# A helical minibinder on the β-sheet of Cas2

The surface this binder covers on Cas2, a CRISPR-associated endoribonuclease from the Terrabacteria group, is a stretch of β-sheet bordered by loops and a helix. Leucine, isoleucine and phenylalanine side chains lie among polar groups on the strands, and the helix presents a tryptophan. The binder, 93 residues long, lays two helices across this surface.

Target sequence: MRYLLIYDITHDGTRSKVADVCLDYGLNRIQYSAFLGELSPAHQRELLLKVHQRLGKHGANIQLFPLDEKAWVGRKSIEREERQNNE

Starting binder sequence: SKEIFKEAMQEMLGILQHAAEAIAKMKDPRAKLRETQGLVKALQLLLKAIRREIEAGEDLEFWENLYKKYDDLYKEMKAALAAQEAKVAALES

Predicted structure:
């Protein structure tokens, strides 16, 4: 299944780590914050777990879409609000 | 690579327009709220990605036209979100 991963990650170091995970799973960088490629169901789940791990507590909006007619139903997301003043 | 991203973003717009229509037909108020919230968050991210392409300065007519279409959907979904938030809040009072 072909997937589009798009993200907005505030912290530069974390953003680089997430990009590295995408490359490790064979996704191609097609834009500054966008990756595209084939993922099996198992690799898609593993990717999301590793991205979540690399994100730590940093703010992010990460969207993973299967590129077919069911993209909205099959969409996965990692969404975290940036914390104010307490870290 | 540029053509692949342009094609993906055009395809995604149609998918999200269809999703918005399906969400509008939902009967469960809390499920509709969650799906509306999700679509707003997805559109925020996609608009930022298109903004980056506009700032890069290539294919401006394409990206500006696409931005307008995504932004129209985003504004529609923000209004739907506000309405749905009020509806759910009324059920909880």
């Amino acid at each position: 299944m072909r997937y589009l991963l798009i993200y907005d990650i505030t912290h530069d170091g974390t953003r680089s780590k997430v990009a590295d995970v995408c490359l490790d799973y064979g996704l191609n960088r097609i834009q500054y914050s966008a990756f595209l490629g084939e993922l099996s169901p198992a690799h898609q789940r593993e990717l999301l777990l590793k991205v979540h791990q690399r994100l730590g507590k940093h703010g992010a909006n990460i969207q993973l879409f299967p590129l077919d007619e069911k993209a909205w139903v099959g969409r996965k997301s990692i969404e975290r609000e940036e914390r104010q003043n307490n870290e | 690579s540029k053509e692949i991203f342009k094609e993906a973003m055009q395809e995604m717009l149609g998918i999200l327009q269809h999703a918005a229509e399906a969400i509008a037909k939902m009967k469960d108020p809390r499920a509709k709220l969650r799906e509306t919230q999700g679509l707003v968050k997805a559109l925020q991210l996609l608009l930022k990605a298109i903004r980056r392409e506009i700032e890069a300065g290539e294919d401006l007519e394409f990206w500006e036209n696409l931005y307008k279409k995504y932004d129209d959907l985003y504004k529609e979904m923000k209004a739907a979100l506000a309405a749905q938030e009020a509806k759910v809040a009324a059920l909880e009072s």

The binder's first helix runs from target Ile30 past Phe65 to Trp72. Its second returns from Trp72 past target Asn61 and Asp8 to Gln31. Every structure and binding outcome here comes from prediction, and none from measurement. Each step makes one substitution in the incumbent, the best design so far, and is judged against it.

## Step 1: glutamate 53 to arginine

With glutamate 53 changed to arginine, predicted binding weakens relative to the incumbent. This second-helix residue keeps its hydrogen bond to target Gln31 and now also leans against it. Next door, binder Arg52 leaves target Tyr32 for a salt bridge with Asp8. The charge reversal or added length may unsettle this corner, and the glutamate stays.

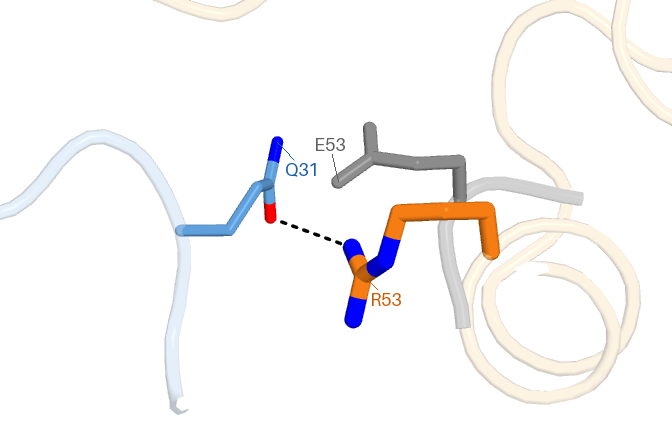
Glutamate 53 to arginine beside target Gln31, with the old side chain in gray, the new one in orange and the target in blue. Throughout, dashed lines are the polar contacts of just the one model drawn; the text counts only contacts that most of the models share.

## Step 2: glutamate 35 to isoleucine

Changing glutamate 35 to isoleucine destabilizes the modelled complex. The glutamate, on the second helix, accepts a hydrogen bond from target Trp72, whereas isoleucine cannot and only grazes the ring. The backbone hydrogen bond from binder Lys41 to target Asn61 also disappears. New contacts along the first helix apparently fail to compensate, so the substitution is dropped.

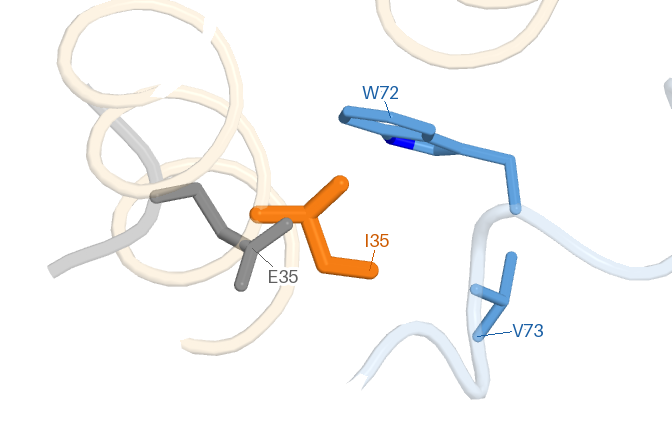
Glutamate 35 to isoleucine, with target Trp72 and Val73.

## Step 3: alanine 49 to tyrosine

The bottom line on alanine 49 to tyrosine is far poorer predicted binding. The backbone hydrogen bond to target Gln31 survives, while the ring meets Ile6, Gln31, Ser33 and Ala34 and the hydroxyl bonds to the backbone of Tyr7 and Ser33. These gains do not explain the loss. Perhaps the second helix lies too close to accommodate a ring without strain. Alanine is retained.

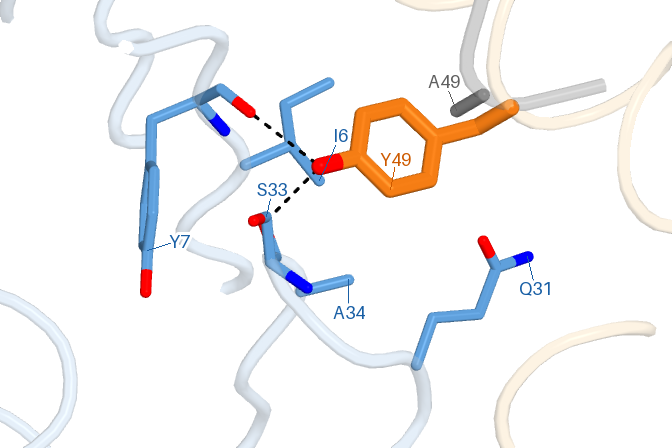
Alanine 49 to tyrosine among target Ile6, Tyr7, Gln31, Ser33 and Ala34.

## Step 4: leucine 39 to glutamine

After leucine 39 to glutamine, computed affinity is diminished versus the incumbent. Both side chains reach from the second helix to target Trp72, and no other contact changes. The likely difference is chemical, since an amide is costlier to withdraw from water than a hydrocarbon. Leucine stays.

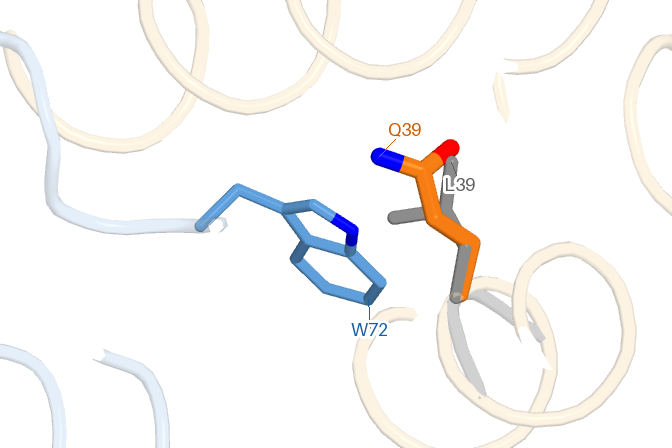
Leucine 39 to glutamine next to target Trp72.

## Step 5: glutamate 35 to aspartate

For engagement of the target, glutamate 35 to aspartate is a predicted loss. Aspartate keeps the charge but is one methylene shorter, and the hydrogen bond to target Trp72 vanishes, although binder Ile4 gains contact with target Ile30. Charge alone seems insufficient without the reach to make that bond. The incumbent stands.

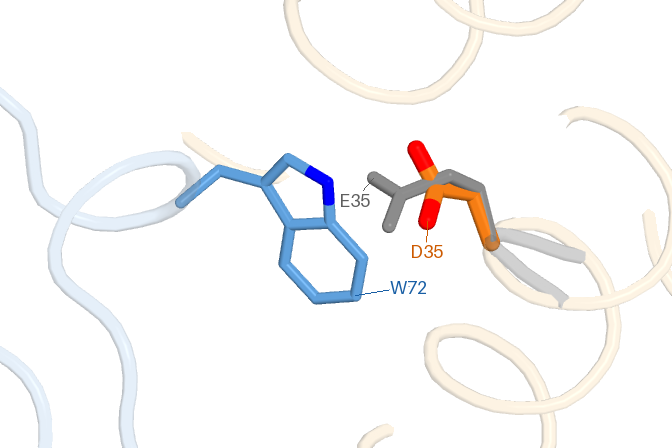
Glutamate 35 to aspartate, with target Trp72.

## Step 6: alanine 8 to valine

If alanine 8 is changed to valine, the binder is expected to bind more strongly. The alanine, on the first helix, only skims target Leu67, while valine rests against Leu4 on the sheet. Binder Ile4 and Leu46 also pick up target Ile30 and Ile6, respectively. The added methyl groups plausibly fill a hydrophobic gap. This variant becomes the incumbent.

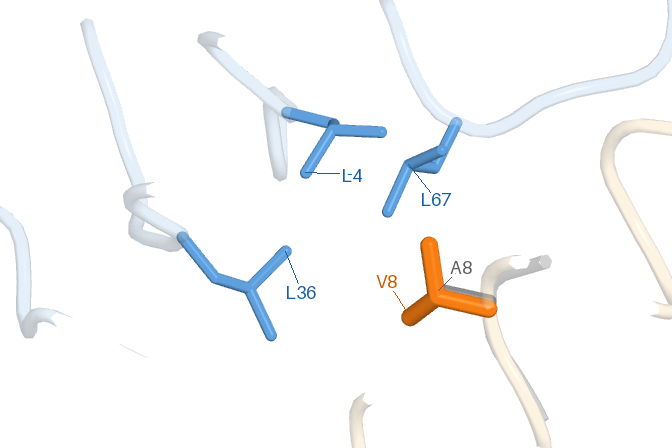
Alanine 8 to valine near target Leu4, Leu36 and Leu67.

## Step 7: leucine 45 to alanine

With leucine 45 cut back to alanine, the prediction is weaker binding than the incumbent's. From the second helix, leucine spans target Ile6, Tyr7, Asp8, Asn61 and Gln63, whereas alanine scarcely reaches Ile6, Asn61 and Gln63. Uncovering this part of the sheet probably outweighs gains elsewhere, such as binder Leu46 meeting target Phe65. Leucine is kept.

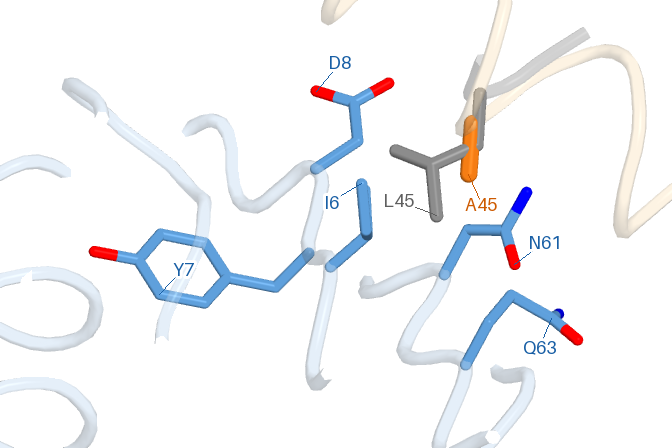
Leucine 45 to alanine over target Ile6, Tyr7, Asp8, Asn61 and Gln63.

## Step 8: phenylalanine 5 to tyrosine

Phenylalanine 5 to tyrosine is predicted to destabilize the complex. Either ring sits on the first helix against target Ile30, Gln31 and Ala34, so the contacts offer no explanation. One possibility is that the hydroxyl becomes partly buried without a hydrogen-bond partner. The substitution is set aside.

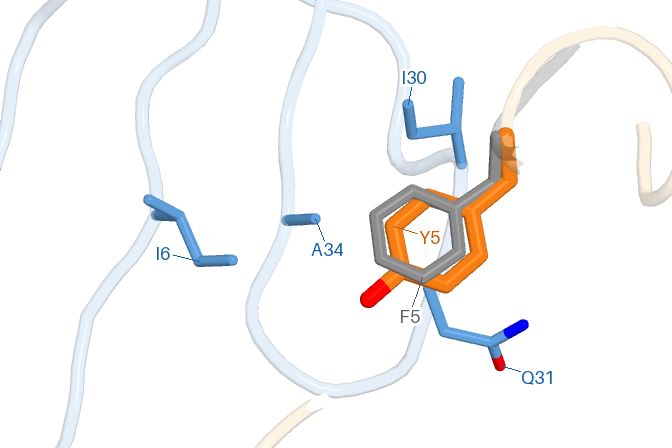
Phenylalanine 5 to tyrosine, with target Ile6, Ile30, Gln31 and Ala34.

## Step 9: methionine 12 to leucine

On balance, methionine 12 to leucine leaves predicted binding essentially unaffected. Leucine takes over this first-helix contact with target Phe65, and binder Val8 additionally meets target Leu67. The aromatic ring seems to accept either medium-sized hydrophobic partner. With no clear gain, the incumbent keeps methionine.

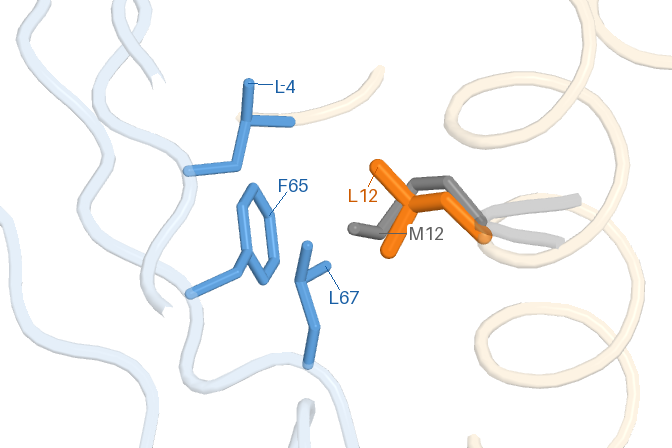
Methionine 12 to leucine near target Leu4, Phe65 and Leu67.

## Step 10: arginine 52 to glutamine

After arginine 52 to glutamine, the incumbent's computed affinity is roughly retained. This second-helix position exchanges contact with target Tyr32, in a loop, for a hydrogen bond to Gln31, while binder Ile4 parts from target Ile30. The trade appears about even, suggesting that the positive charge is dispensable. Arginine remains.

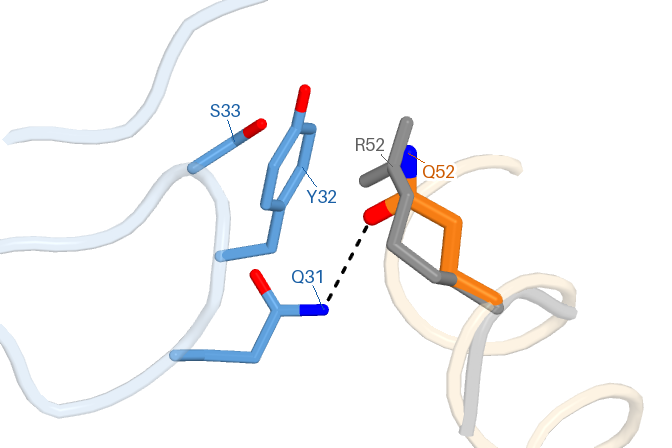
Arginine 52 to glutamine beside target Gln31, Tyr32 and Ser33.

## Step 11: glutamate 53 to serine

Glutamate 53 to serine brings no appreciable change in modelled engagement of the target. Serine loses the hydrogen bond to target Gln31, but the backbone of binder Ala49 bonds to that residue, and binder Arg52 bonds to target Ser33. Neighbours may therefore cover for the glutamate, which suggests that arginine's earlier penalty came from its own charge or bulk. The incumbent is unchanged.

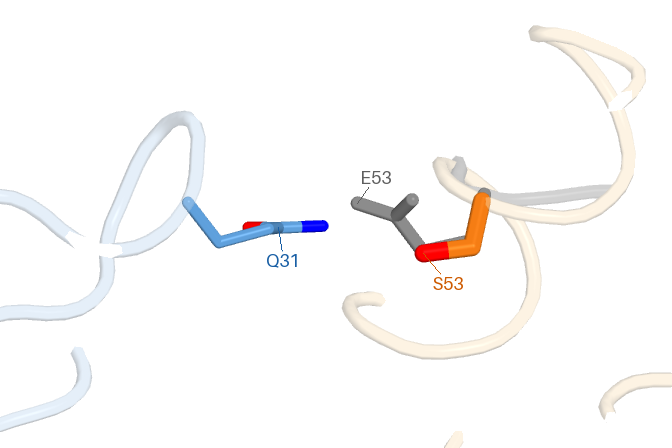
Glutamate 53 to serine, with target Gln31.

## Step 12: lysine 41 to threonine

If lysine 41 is changed to threonine, the binder is predicted to bind about as strongly. Both residues, on the second helix, contact target Glu79 and make a backbone hydrogen bond to Asn61. Such a bond needs no particular side chain, which may explain the tolerance. Lysine is carried forward.

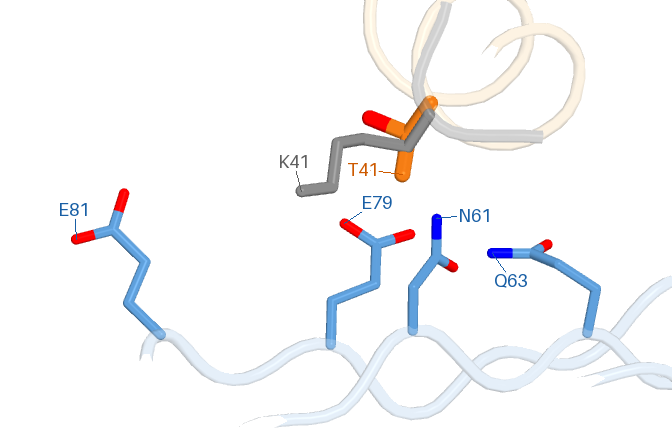
Lysine 41 to threonine near target Asn61, Gln63, Glu79 and Glu81.

## Step 13: alanine 42 to tyrosine

With alanine 42 changed to tyrosine, predicted binding weakens greatly. The alanine, midway along the second helix, touches target Trp72, and tyrosine adds Gln63 and Phe65. However, binder Lys41 and Leu45 both lose hold of target Asn61, with Lys41 forming a salt bridge to target Glu79. The large ring may wedge the helix away from the sheet. The incumbent stands.

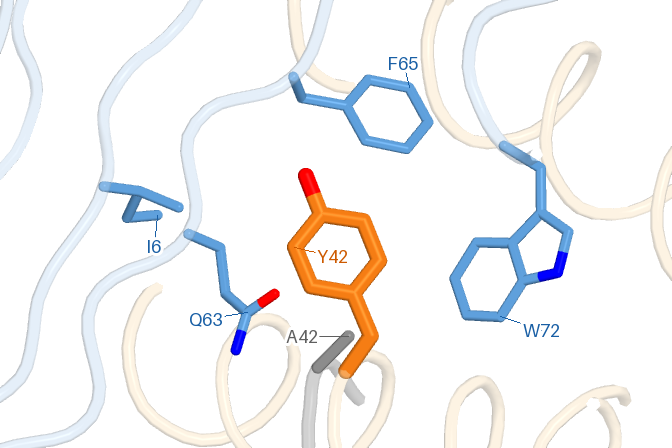
Alanine 42 to tyrosine among target Ile6, Gln63, Phe65 and Trp72.

## Step 14: alanine 19 to methionine

The computed outcome of alanine 19 to methionine is a less stable complex. This first-helix position still touches target Trp72, but binder Ile15 shifts from target Ala71 to Leu67, and binder Lys41 and Arg52 lose target Asn61 and Tyr32, respectively. Although binder Val8 gains contacts, the scattered changes suggest that the longer side chain disturbs the binder's seating. Alanine stays.

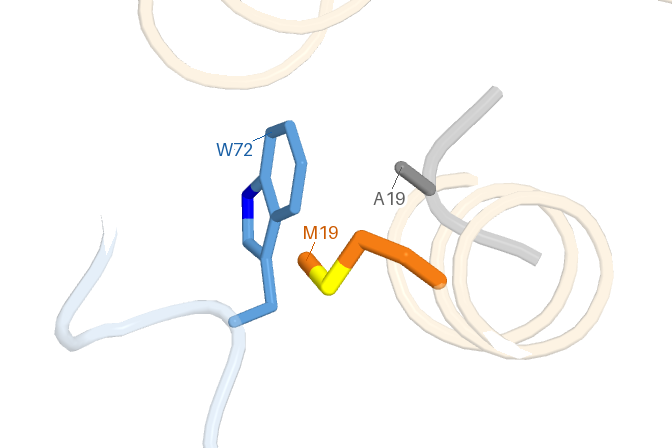
Alanine 19 to methionine next to target Trp72.

## Step 15: leucine 45 to histidine

The net result of leucine 45 to histidine is poorer predicted binding. Histidine hydrogen-bonds to target Asn61 and still meets Gln63, but gives up Ile6, Tyr7 and Asp8. Binder Glu35 and Lys41 also lose their hydrogen bonds to the target. As with alanine, reduced coverage of the sheet is a likely cause, and leucine is retained.

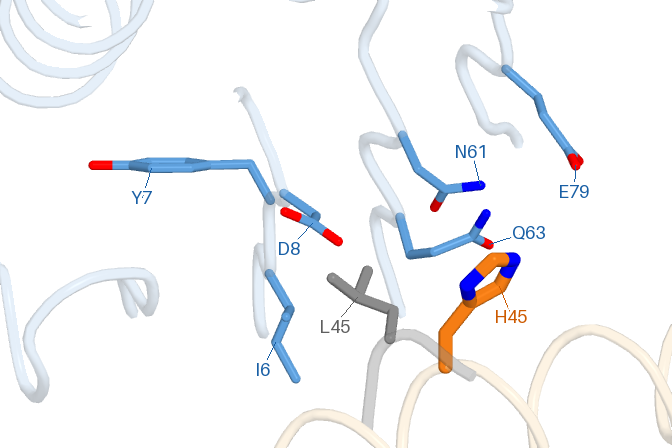
Leucine 45 to histidine, with target Ile6, Tyr7, Asp8, Asn61, Gln63 and Glu79.

## Step 16: glutamate 11 to methionine

After glutamate 11 to methionine, predicted affinity improves over the incumbent. The glutamate, on the first helix, hardly engages target Leu67, whereas methionine lies against this loop residue, and binder Met12 now reaches target Leu4. A flexible nonpolar chain probably suits the leucine better than a carboxylate does. Met11 joins Val8 in the new incumbent.

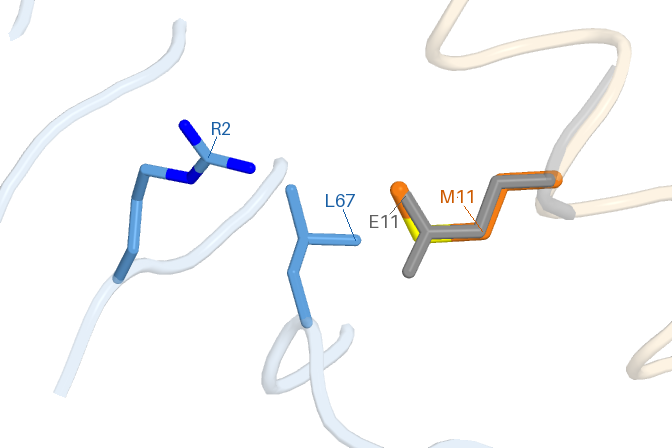
Glutamate 11 to methionine near target Arg2 and Leu67.

## Step 17: alanine 42 to leucine

For modelled engagement of the target, alanine 42 to leucine is a large loss. Like tyrosine, leucine adds target Gln63 and Phe65 to the Trp72 contact while binder Leu45 separates from target Asn61. Binder Met12 also loses target Leu4. The salt bridge from binder Lys41 to target Glu79 reappears, hinting at a similar displacement by an oversized side chain. The substitution is dropped.

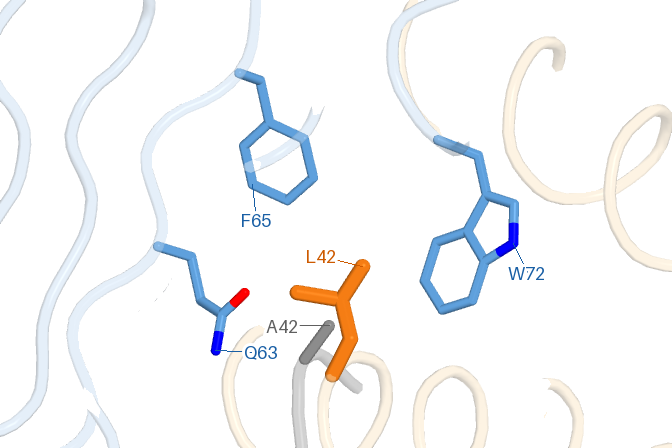
Alanine 42 to leucine, with target Gln63, Phe65 and Trp72.

## Step 18: glutamate 35 to phenylalanine

If glutamate 35 is changed to phenylalanine, the binder is expected to bind far less strongly. The hydrogen bond to target Trp72 goes, and the two rings make only glancing contact. Binder Ile23 also loses Trp72, and binder Met12 loses target Leu4. Bulk may compound the loss of the bond already seen with isoleucine and aspartate. Glutamate remains.

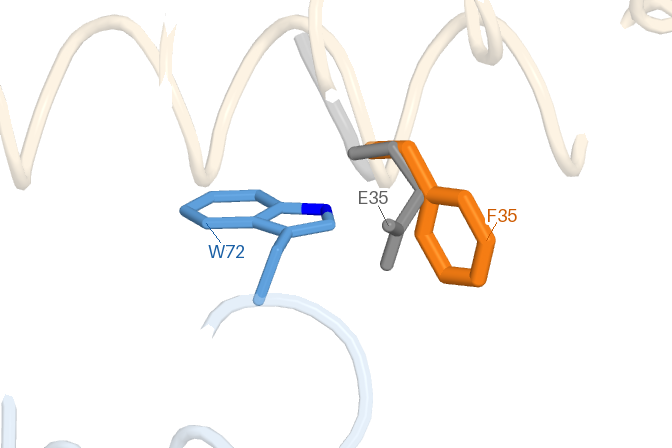
Glutamate 35 to phenylalanine beside target Trp72.

## Step 19: alanine 42 to valine

With alanine 42 changed to valine, predicted binding improves relative to the incumbent. Valine keeps target Trp72 and adds Gln63, Phe65 and Arg75, with no contact lost elsewhere. Branching close to the backbone, it probably fills a shallow space that the longer leucine and tyrosine overfill. The substitution is carried forward.

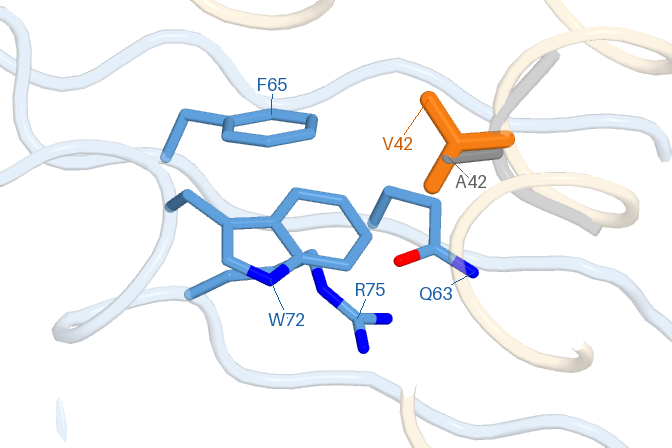
Alanine 42 to valine among target Gln63, Phe65, Trp72 and Arg75.

## The resulting design

The best design overall combines alanine 8 to valine, glutamate 11 to methionine and alanine 42 to valine. It is predicted to bind far better than the starting design, and its interface is modelled with confidence.

Final binder sequence: SKEIFKEVMQMMLGILQHAAEAIAKMKDPRAKLRETQGLVKVLQLLLKAIRREIEAGEDLEFWENLYKKYDDLYKEMKAALAAQEAKVAALES

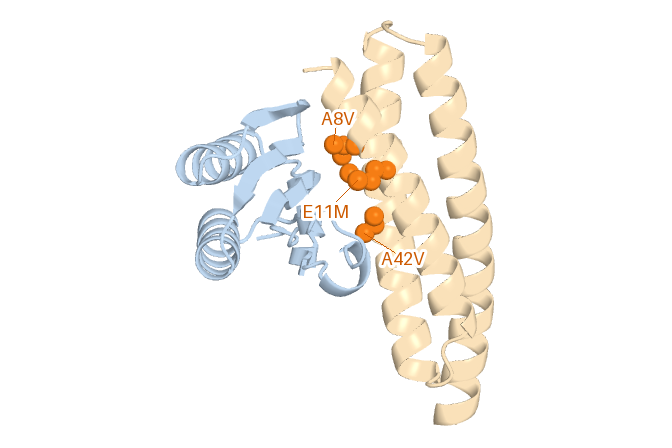
The whole final complex, with the target in pale blue, the binder in pale orange and the side chains that differ from the start as orange spheres.

## What this target wants from a binder

The predictions favor closely fitted nonpolar side chains over the sheet and its adjoining loop. On the binder's first helix, that means phenylalanine rather than tyrosine at 5, valine at 8 against target Leu4, methionine at 11 against target Leu67, and methionine or leucine at 12 against target Phe65. On the second, it means a compact valine at 42 and a leucine at 45 to span the strands, where alanine and histidine both fall short.

Around target Trp72, the models favor a hydrophobic cradle of binder Leu16, Ala19, Ile23, Leu39 and Val42, together with a hydrogen bond from Glu35 that none of the tested replacements preserves. The polar binder positions 41, 52 and 53 are more forgiving, accepting threonine, glutamine and serine respectively, although arginine at 53 is disfavored.

The chief thing to avoid is excess bulk close to the target. Methionine at binder position 19 lowers predicted binding, and phenylalanine at 35, leucine or tyrosine at 42, and tyrosine at 49 lower it sharply. Several of these touch more of the target than the residues they replace, so added contact seems to help only where the side chain fits the space available.